# Antibody variants against a DUF2797 domain-containing protein

The target was a DUF2797 domain-containing protein from Bacillales.

Target sequence: MLQCPNCRGKDIGKIGSQQYYCWNCFIELSISDNNELAVHQIEADGSLSSLNDLFTDDERRIQW

Starting antibody Fv, with each chain numbered sequentially: VH: EVQLVQSGAEVKKPGSSVKVSCKASGGTFLFYFISWVRQAPGQGLEWMGGIAPHFGTPNYAQKFQGRVTITADESTSTAYMELSSLRSEDTAVYYCARRSLTNHDEPPSWGQGTLVTVSS VL: NFMLTQPHSVSESPGKTVTISCTRSSGSIGEYHVYWYQQRPGSAPTTVIYRNNQRPSGVPDRFSGSIDSSSNSASLTISGLKTEDEADYYCQSSDSHNEEFVFGGGTKLTVL

Folding the sequences together gives this model.
Amino acid sequence: MLQCPNCRGKDIGKIGSQQYYCWNCFIELSISDNNELAVHQIEADGSLSSLNDLFTDDERRIQW
Amino acid sequence: EVQLVQSGAEVKKPGSSVKVSCKASGGTFLFYFISWVRQAPGQGLEWMGGIAPHFGTPNYAQKFQGRVTITADESTSTAYMELSSLRSEDTAVYYCARRSLTNHDEPPSWGQGTLVTVSS
Amino acid sequence: NFMLTQPHSVSESPGKTVTISCTRSSGSIGEYHVYWYQQRPGSAPTTVIYRNNQRPSGVPDRFSGSIDSSSNSASLTISGLKTEDEADYYCQSSDSHNEEFVFGGGTKLTVL
Repeated sequence: MLQCPNCRGKDIGKIGSQQYYCWNCFIELSISDNNELAVHQIEADGSLSSLNDLFTDDERRIQW
Repeated sequence: EVQLVQSGAEVKKPGSSVKVSCKASGGTFLFYFISWVRQAPGQGLEWMGGIAPHFGTPNYAQKFQGRVTITADESTSTAYMELSSLRSEDTAVYYCARRSLTNHDEPPSWGQGTLVTVSS
Repeated sequence: NFMLTQPHSVSESPGKTVTISCTRSSGSIGEYHVYWYQQRPGSAPTTVIYRNNQRPSGVPDRFSGSIDSSSNSASLTISGLKTEDEADYYCQSSDSHNEEFVFGGGTKLTVL
């Protein structure tokens, strides 16, 4: 069960293949091969900017 | 202002398919989550599925899995919903709606609806 | 799966206040944003409340939304009722387990 690494909320929607969106924080969450979330901000031009540096490895770990 | 304009009403026979379009005018199409919602006569709203066109993979309600196909064409700013193996129970108004993925102060907005009538 | 339960109908006089409830059957109402839509007869829905308690531009401030964790419900409150408020109202929330959006059954508001 996915939780947002920023707000710990569960209001998460699927937007792509292994890509999710936190409707509370407006951030994109990608599932990586190593069982962790890569966190991105969707920029005004649609590009993804990494926010991983704002989170610890534990905060980004997926708990299924 | 950005508007969602849907294709016109359709009359279909049981067993056929229908494809409804939803064109976004103005603004950026890629930065929205587009939902499809239907409403049978005298009934409530029912979510069918949705797509974020920038990311390309649709998400379907379990009830409609296998009968619904949702796509988007970035070049025309148009989302599509195709419902197959139509039955009389599929007679409904079909709406598209959108939520911004980049502007959290923008409320959801709705298309005008498309009536699909399934009759023999 | 979860359900959002609304009263089938409510009625009240012009100038009064009505509250429409939206009760979530499983999971916490407070963990998912609630949206409220107004649908007048023959028209598409329009958003009157988003993200629990936010009003779109152009929606009168007599519309408000709230969350009550103790009853696991959301509420739409309309004060100073006007005859133009007569419509169907739907709440909506999410089910992240099944990755679906879910609507309440709808409430017909009559202003007499």

All structures and changes in binding came from computation, not measurement.

## 1. Heavy-chain N59K

Heavy-chain N59K, in CDR-H2, ranked worse than the starting design, which remained the parent sequence. Asn59 had only grazed target Lys14, and the mutant could not be placed reliably on the target. Repulsion between the lysines was a plausible cause, though there was no dependable structure to show it.

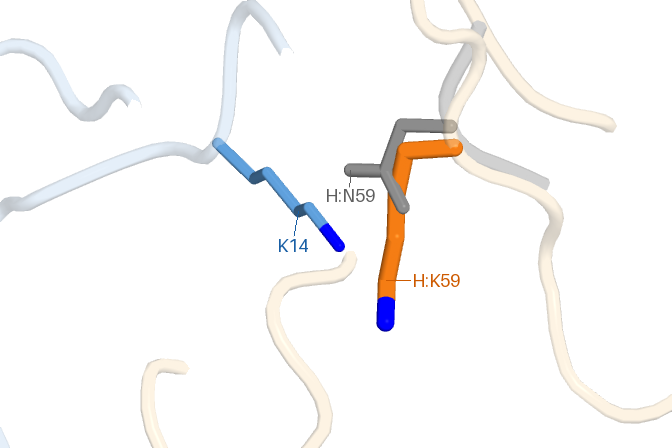
Heavy-chain N59K beside target Lys14, with the old side chain in gray, the new one in orange and the target in blue. Each close-up shows one of several predicted models, with close polar atoms joined by dashes; the text follows the consensus of the predictions, so the two can differ.

## 2. Heavy-chain F55I

Predicted affinity was higher with heavy-chain F55I, and this CDR-H2 mutation was carried forward. Phe55 had rested against target Ile15, Gln19, Ile42 and Leu48, whereas isoleucine kept only Ile15 and Gln19. Heavy-chain His54 traded its hydrogen bond to the target Gly46 backbone for one to Glu28. Heavy-chain Phe31 shifted from target Asp45 to Ile42, and heavy-chain Phe33 left target Trp23. The smaller side chain may have let neighboring residues settle more favorably.

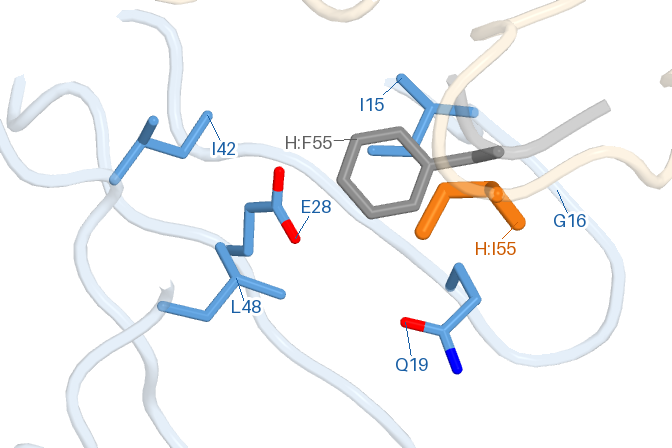
Heavy-chain F55I with target Ile15, Gln19, Glu28, Ile42 and Leu48.

## 3. Heavy-chain L101Y

Heavy-chain L101Y, in CDR-H3, scored far below the parent sequence and was dropped. Leu101 had lain against target Tyr21 and Trp23 while its backbone hydrogen-bonded to Tyr21. No reliable complex emerged with tyrosine, whose longer, rigid, polar-tipped side chain probably did not fit the space beside those rings.

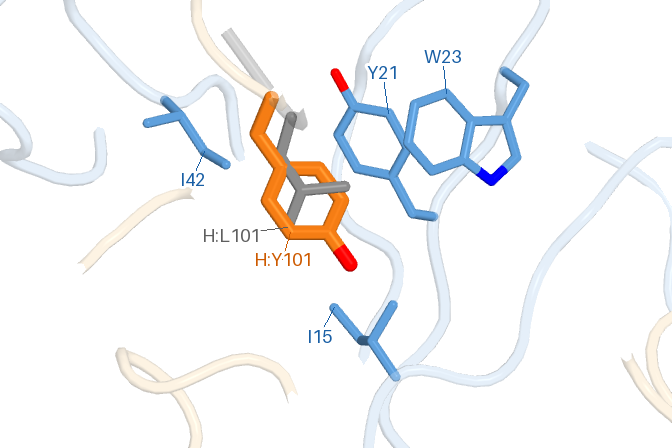
Heavy-chain L101Y among target Ile15, Tyr21, Trp23 and Ile42.

## 4. Heavy-chain F31T

Heavy-chain F31T, in CDR-H1, gave a large predicted gain and joined the parent sequence. Phe31 had contacted target Ile42 and Gly46, while threonine sat against Ala44. Heavy-chain His54 and Leu101 now reached target Ile42, and heavy-chain Thr28 met target Asp45. Removing the bulky ring appeared to let the surrounding loops close in on this stretch of the target.

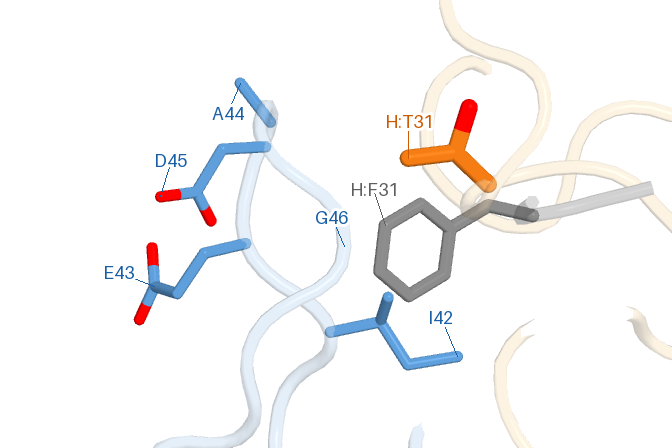
Heavy-chain F31T alongside target residues Ile42 through Gly46.

## 5. Light-chain E31D

Light-chain E31D, in CDR-L1, ranked about level with the parent sequence and was not adopted. Aspartate preserved glutamate's contact and salt bridge with target Lys10 despite its shorter reach, consistent with a conservative exchange. Heavy-chain Ile55 also picked up target Gly16, without evident benefit.

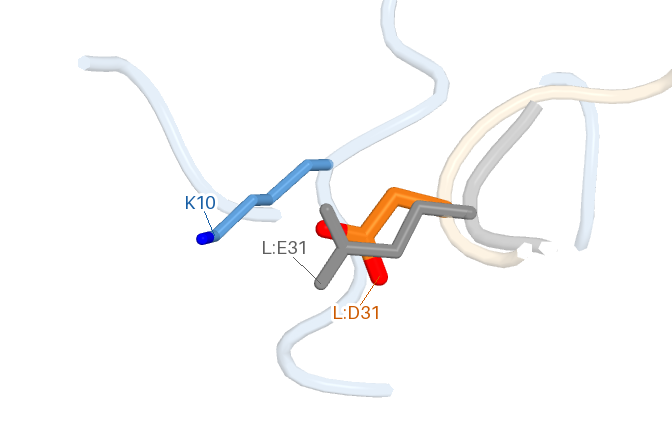
Light-chain E31D next to target Lys10.

## 6. Heavy-chain L101W

Heavy-chain L101W was predicted to be severely damaging and was discarded. In the parent sequence, leucine nestled among target Tyr21, Trp23 and Ile42 and hydrogen-bonded to Tyr21 through its backbone. Tryptophan, like tyrosine, left the binding arrangement uncertain. This suggested that a hydrophobic side chain also needed the proper size and shape here.

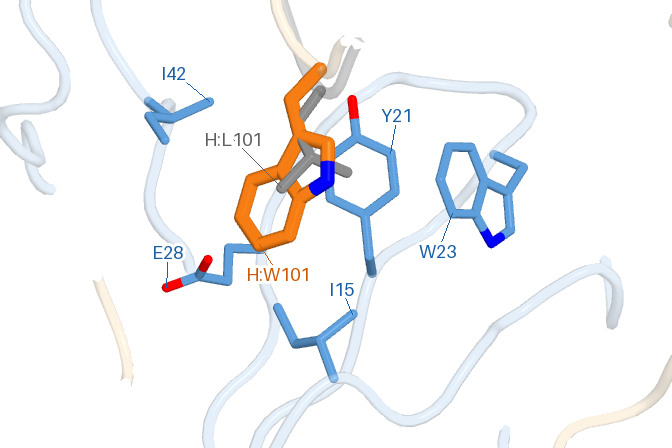
Heavy-chain L101W with target Ile15, Tyr21, Trp23, Glu28 and Ile42.

## 7. Light-chain E99I

Predicted affinity was essentially unchanged by light-chain E99I, in CDR-L3, so the parent sequence stood. Glutamate had leaned on target Lys14, which isoleucine only brushed. Heavy-chain Ile55 gained target Gly16, while heavy-chain Thr57 lost a hydrogen bond to the target Ser17 backbone. These changes were either minor or offset one another.

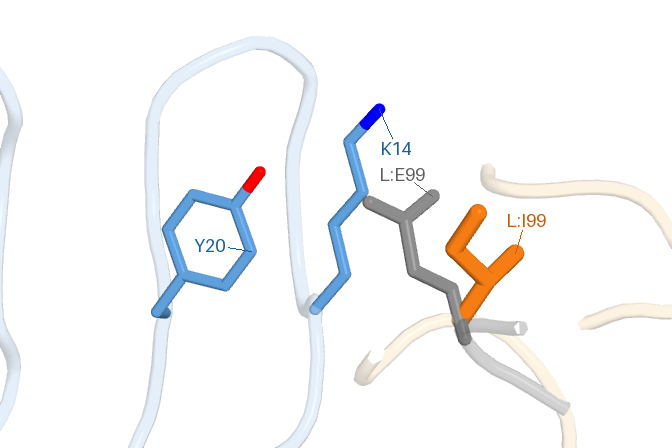
Light-chain E99I near target Lys14 and Tyr20.

## 8. Heavy-chain N59D with light-chain Y32H and E99S

The candidate combining heavy-chain N59D with light-chain Y32H and E99S ranked worse and was set aside. Heavy-chain Asn59 had hydrogen-bonded to the target Lys14 backbone, and aspartate formed a salt bridge with that lysine instead. Light-chain Ser99 stayed in contact with the same residue. In CDR-L1, light-chain His32 kept target Asp11 but lost the tyrosine's contact with Lys10, and light-chain His97 separated from target Met1. The new charge pair apparently did not offset the losses, although no single mutation could be blamed.

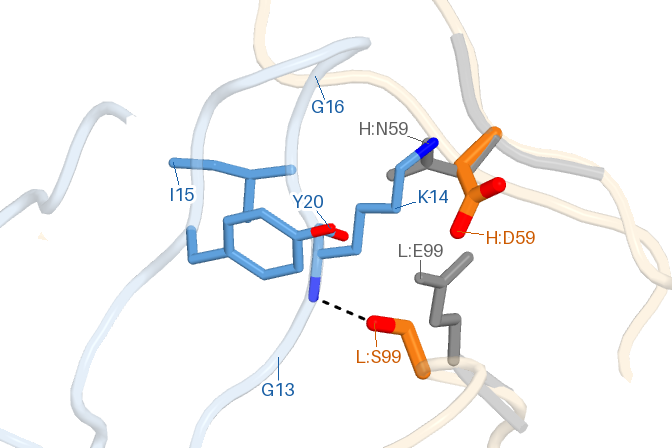
Heavy-chain N59D and light-chain E99S around target Gly13 through Gly16 and Tyr20.

## 9. Heavy-chain T31R

Heavy-chain T31R brought a large predicted loss, and threonine was retained. Arginine kept the contact with target Ala44, hydrogen-bonded to its backbone and reached Gly46. However, heavy-chain Thr28 lost target Asp45, heavy-chain His54 lost target Ile42, and light-chain His97 lost target Met1. Like phenylalanine before it, a large residue here seemed to make its own contacts at the expense of others.

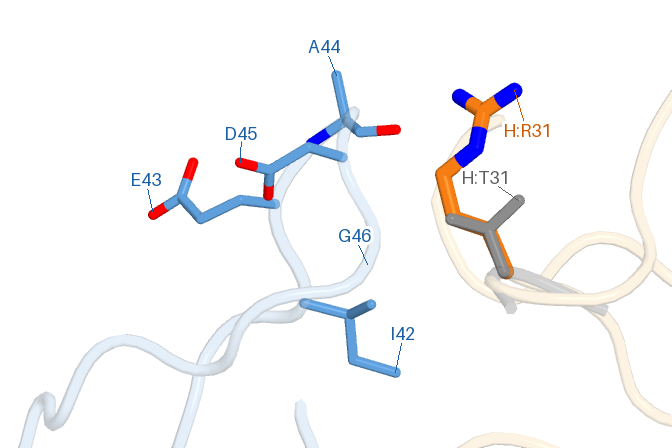
Heavy-chain T31R beside target residues Ile42 through Gly46.

## 10. Light-chain H33L

Light-chain H33L, in CDR-L1, was predicted to be tolerated, with no clear gain, and was not kept. The hydrogen bond from this residue's backbone to target Asp11 survived, while histidine's side-chain bond to Asp11 gave way to leucine's contact with target Trp23. Heavy-chain Ile55 also met target Gly16. Nonpolar contact may have compensated for the lost polar one.

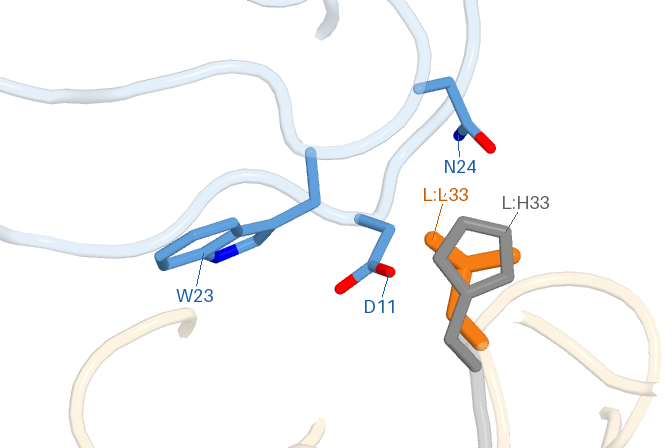
Light-chain H33L with target Asp11, Trp23 and Asn24.

## 11. Light-chain E31K

With light-chain E31K, the candidate scored about the same as the parent sequence, which stayed in place. The salt bridge to target Lys10 disappeared, and the new lysine made only glancing contact with Lys10 and Asp11. Tolerance of a charge reversal implied that the bridge contributed little, as is common for ion pairs exposed to water.

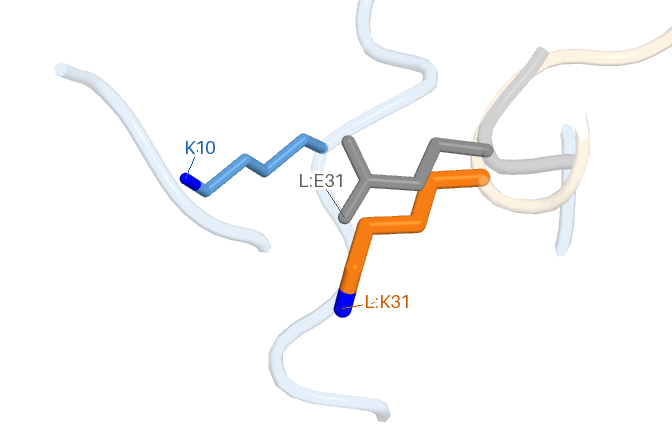
Light-chain E31K near target Lys10.

## 12. Heavy-chain T102R

Heavy-chain T102R, in CDR-H3, left predicted affinity about where it was and was not carried forward. Threonine had rested on target Ile42. Arginine hydrogen-bonded to that residue's backbone, lay along Glu43 and Ala44, and formed a salt bridge with Glu43. Other contacts were reshuffled: heavy-chain Thr31 gained target Ile42 as heavy-chain Leu101 lost it, and heavy-chain Thr57 lost its bond to target Ser17. Such losses, and the cost of stripping water from charged groups, may have canceled the gains.

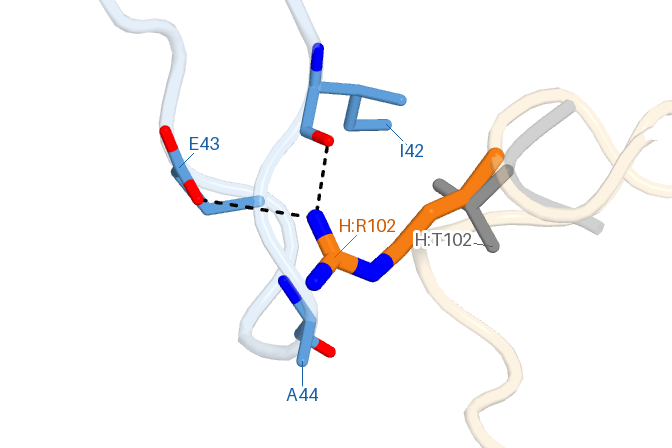
Heavy-chain T102R with target Ile42, Glu43 and Ala44.

## 13. Heavy-chain T28M with light-chain R51I and S96Y

Together, heavy-chain T28M and light-chain R51I and S96Y lowered predicted affinity, and none was kept. Heavy-chain Thr28 in CDR-H1 had contacted target Asp45, and light-chain Arg51 in CDR-L2 had skimmed target Phe26. Neither replacement engaged the target consistently. In CDR-L3, light-chain Tyr96 reached target Met1 in place of serine's faint contacts with Lys10 and Ile12. Heavy-chain Leu30 took over target Asp45, so the contacts did not clearly explain the loss or single out a mutation.

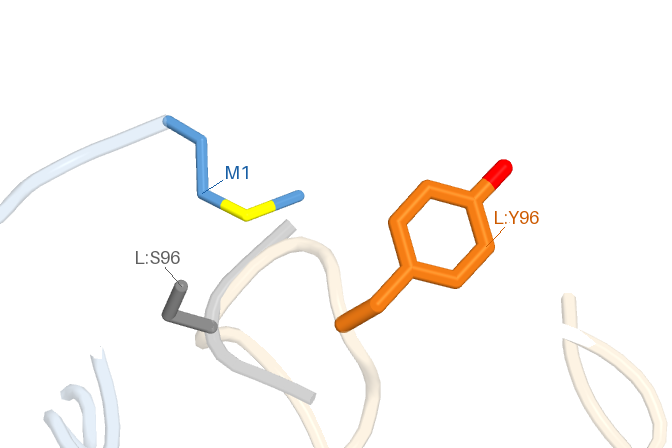
Light-chain S96Y near target Met1, with the old binder superimposed on the new pose.

## 14. Light-chain E31L

Light-chain E31L ranked alongside the parent sequence and did not replace it. Leucine gave up the salt bridge to target Lys10 and only grazed Lys10 and Asp11, while heavy-chain Ile55 and Asn59 gained target Gly16. Acidic, basic and nonpolar residues had now fared alike, suggesting that this side chain mattered little.

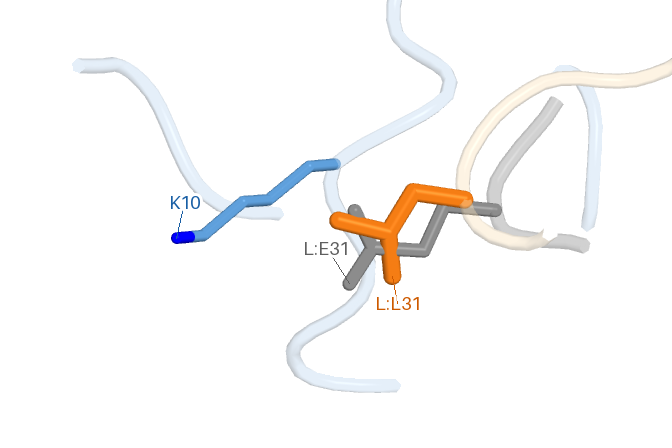
Light-chain E31L beside target Lys10.

## 15. Heavy-chain H54S, T57Y and L101R

The candidate carrying heavy-chain H54S, T57Y and L101R ranked far worse and was rejected. In CDR-H2, His54 had hydrogen-bonded to target Glu28 and touched Ile42, and Thr57 had bonded to the target Ser17 backbone. Leu101 had occupied the patch formed by target Tyr21, Trp23 and Ile42. The mutant yielded no trustworthy complex. Placing a long, charged residue at position 101 was a likely contributor, given the earlier results there, but the mutations' effects could not be separated.

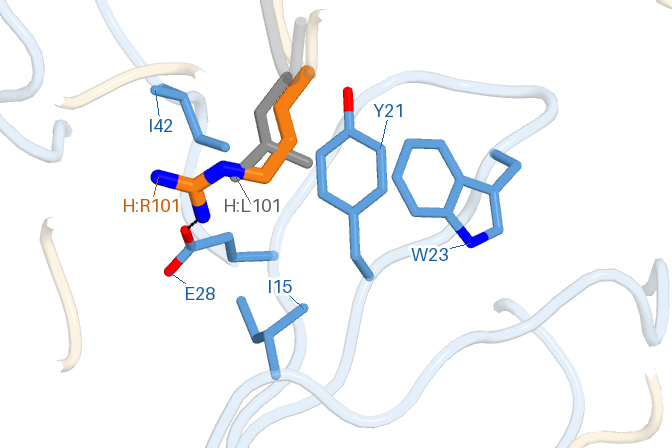
Heavy-chain L101R among target Ile15, Tyr21, Trp23, Glu28 and Ile42.

## 16. Heavy-chain H104P with light-chain E31D and H97I

Combining heavy-chain H104P with light-chain E31D and H97I was predicted to be advantageous, and all three were kept. Heavy-chain Pro104 in CDR-H3 retained histidine's contact with target Phe26, as light-chain Ile97 in CDR-L3 did with target Met1. Light-chain Asp31 kept the salt bridge to target Lys10 and added a backbone-to-backbone hydrogen bond with Asp11, while heavy-chain Ala52 gained target Ile15.

Nonpolar replacements may have suited target Phe26 and Met1 better, and proline may have stiffened its loop. Since E31D alone had been neutral, the gain probably depended on one of the other mutations or on the combination.

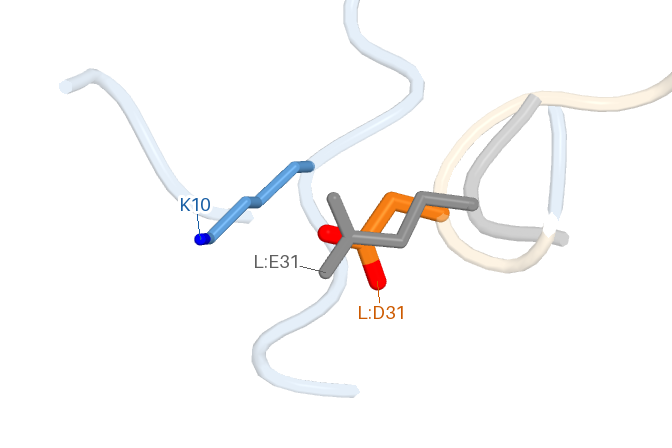
Light-chain E31D with target Lys10.

## The final design

Candidate 16 was the best overall and ranked far better than the start. It carried heavy-chain F31T, F55I and H104P with light-chain E31D and H97I, and its interface was predicted with confidence.

Final sequence: VH: EVQLVQSGAEVKKPGSSVKVSCKASGGTFLTYFISWVRQAPGQGLEWMGGIAPHIGTPNYAQKFQGRVTITADESTSTAYMELSSLRSEDTAVYYCARRSLTNPDEPPSWGQGTLVTVSS VL: NFMLTQPHSVSESPGKTVTISCTRSSGSIGDYHVYWYQQRPGSAPTTVIYRNNQRPSGVPDRFSGSIDSSSNSASLTISGLKTEDEADYYCQSSDSINEEFVFGGGTKLTVL

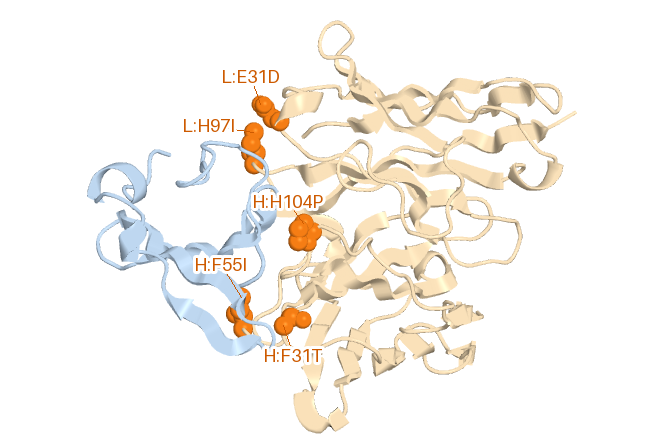
The whole final complex, with the target in pale blue, the binder in pale orange and side chains that differ from the start as orange spheres.

## What the predictions favored

The predictions favored leucine at heavy-chain 101, set against target Tyr21, Trp23 and Ile42 with its backbone bonded to Tyr21. Nearby, they preferred compact side chains: threonine at heavy-chain 31 beside target Ala44, and isoleucine at heavy-chain 55 against target Ile15 and Gln19. In that arrangement, heavy-chain His54 could hydrogen-bond to target Glu28 and lean on Ile42.

Light-chain Tyr32 and His33 held the target loop at Lys10 and Asp11, although leucine served about as well at position 33. Nonpolar residues at heavy-chain 104 and light-chain 97, facing target Phe26 and Met1, were favored only as part of a combination. Light-chain 31 and 99 did not need their negative charges.

The main things to avoid were aromatic rings at heavy-chain 101, bulky residues at heavy-chain 31, and lysine at heavy-chain 59 near target Lys14. Candidates with added salt bridges ranked no better, so the predictions appeared to favor a close fit of modestly sized side chains over extra charge pairs.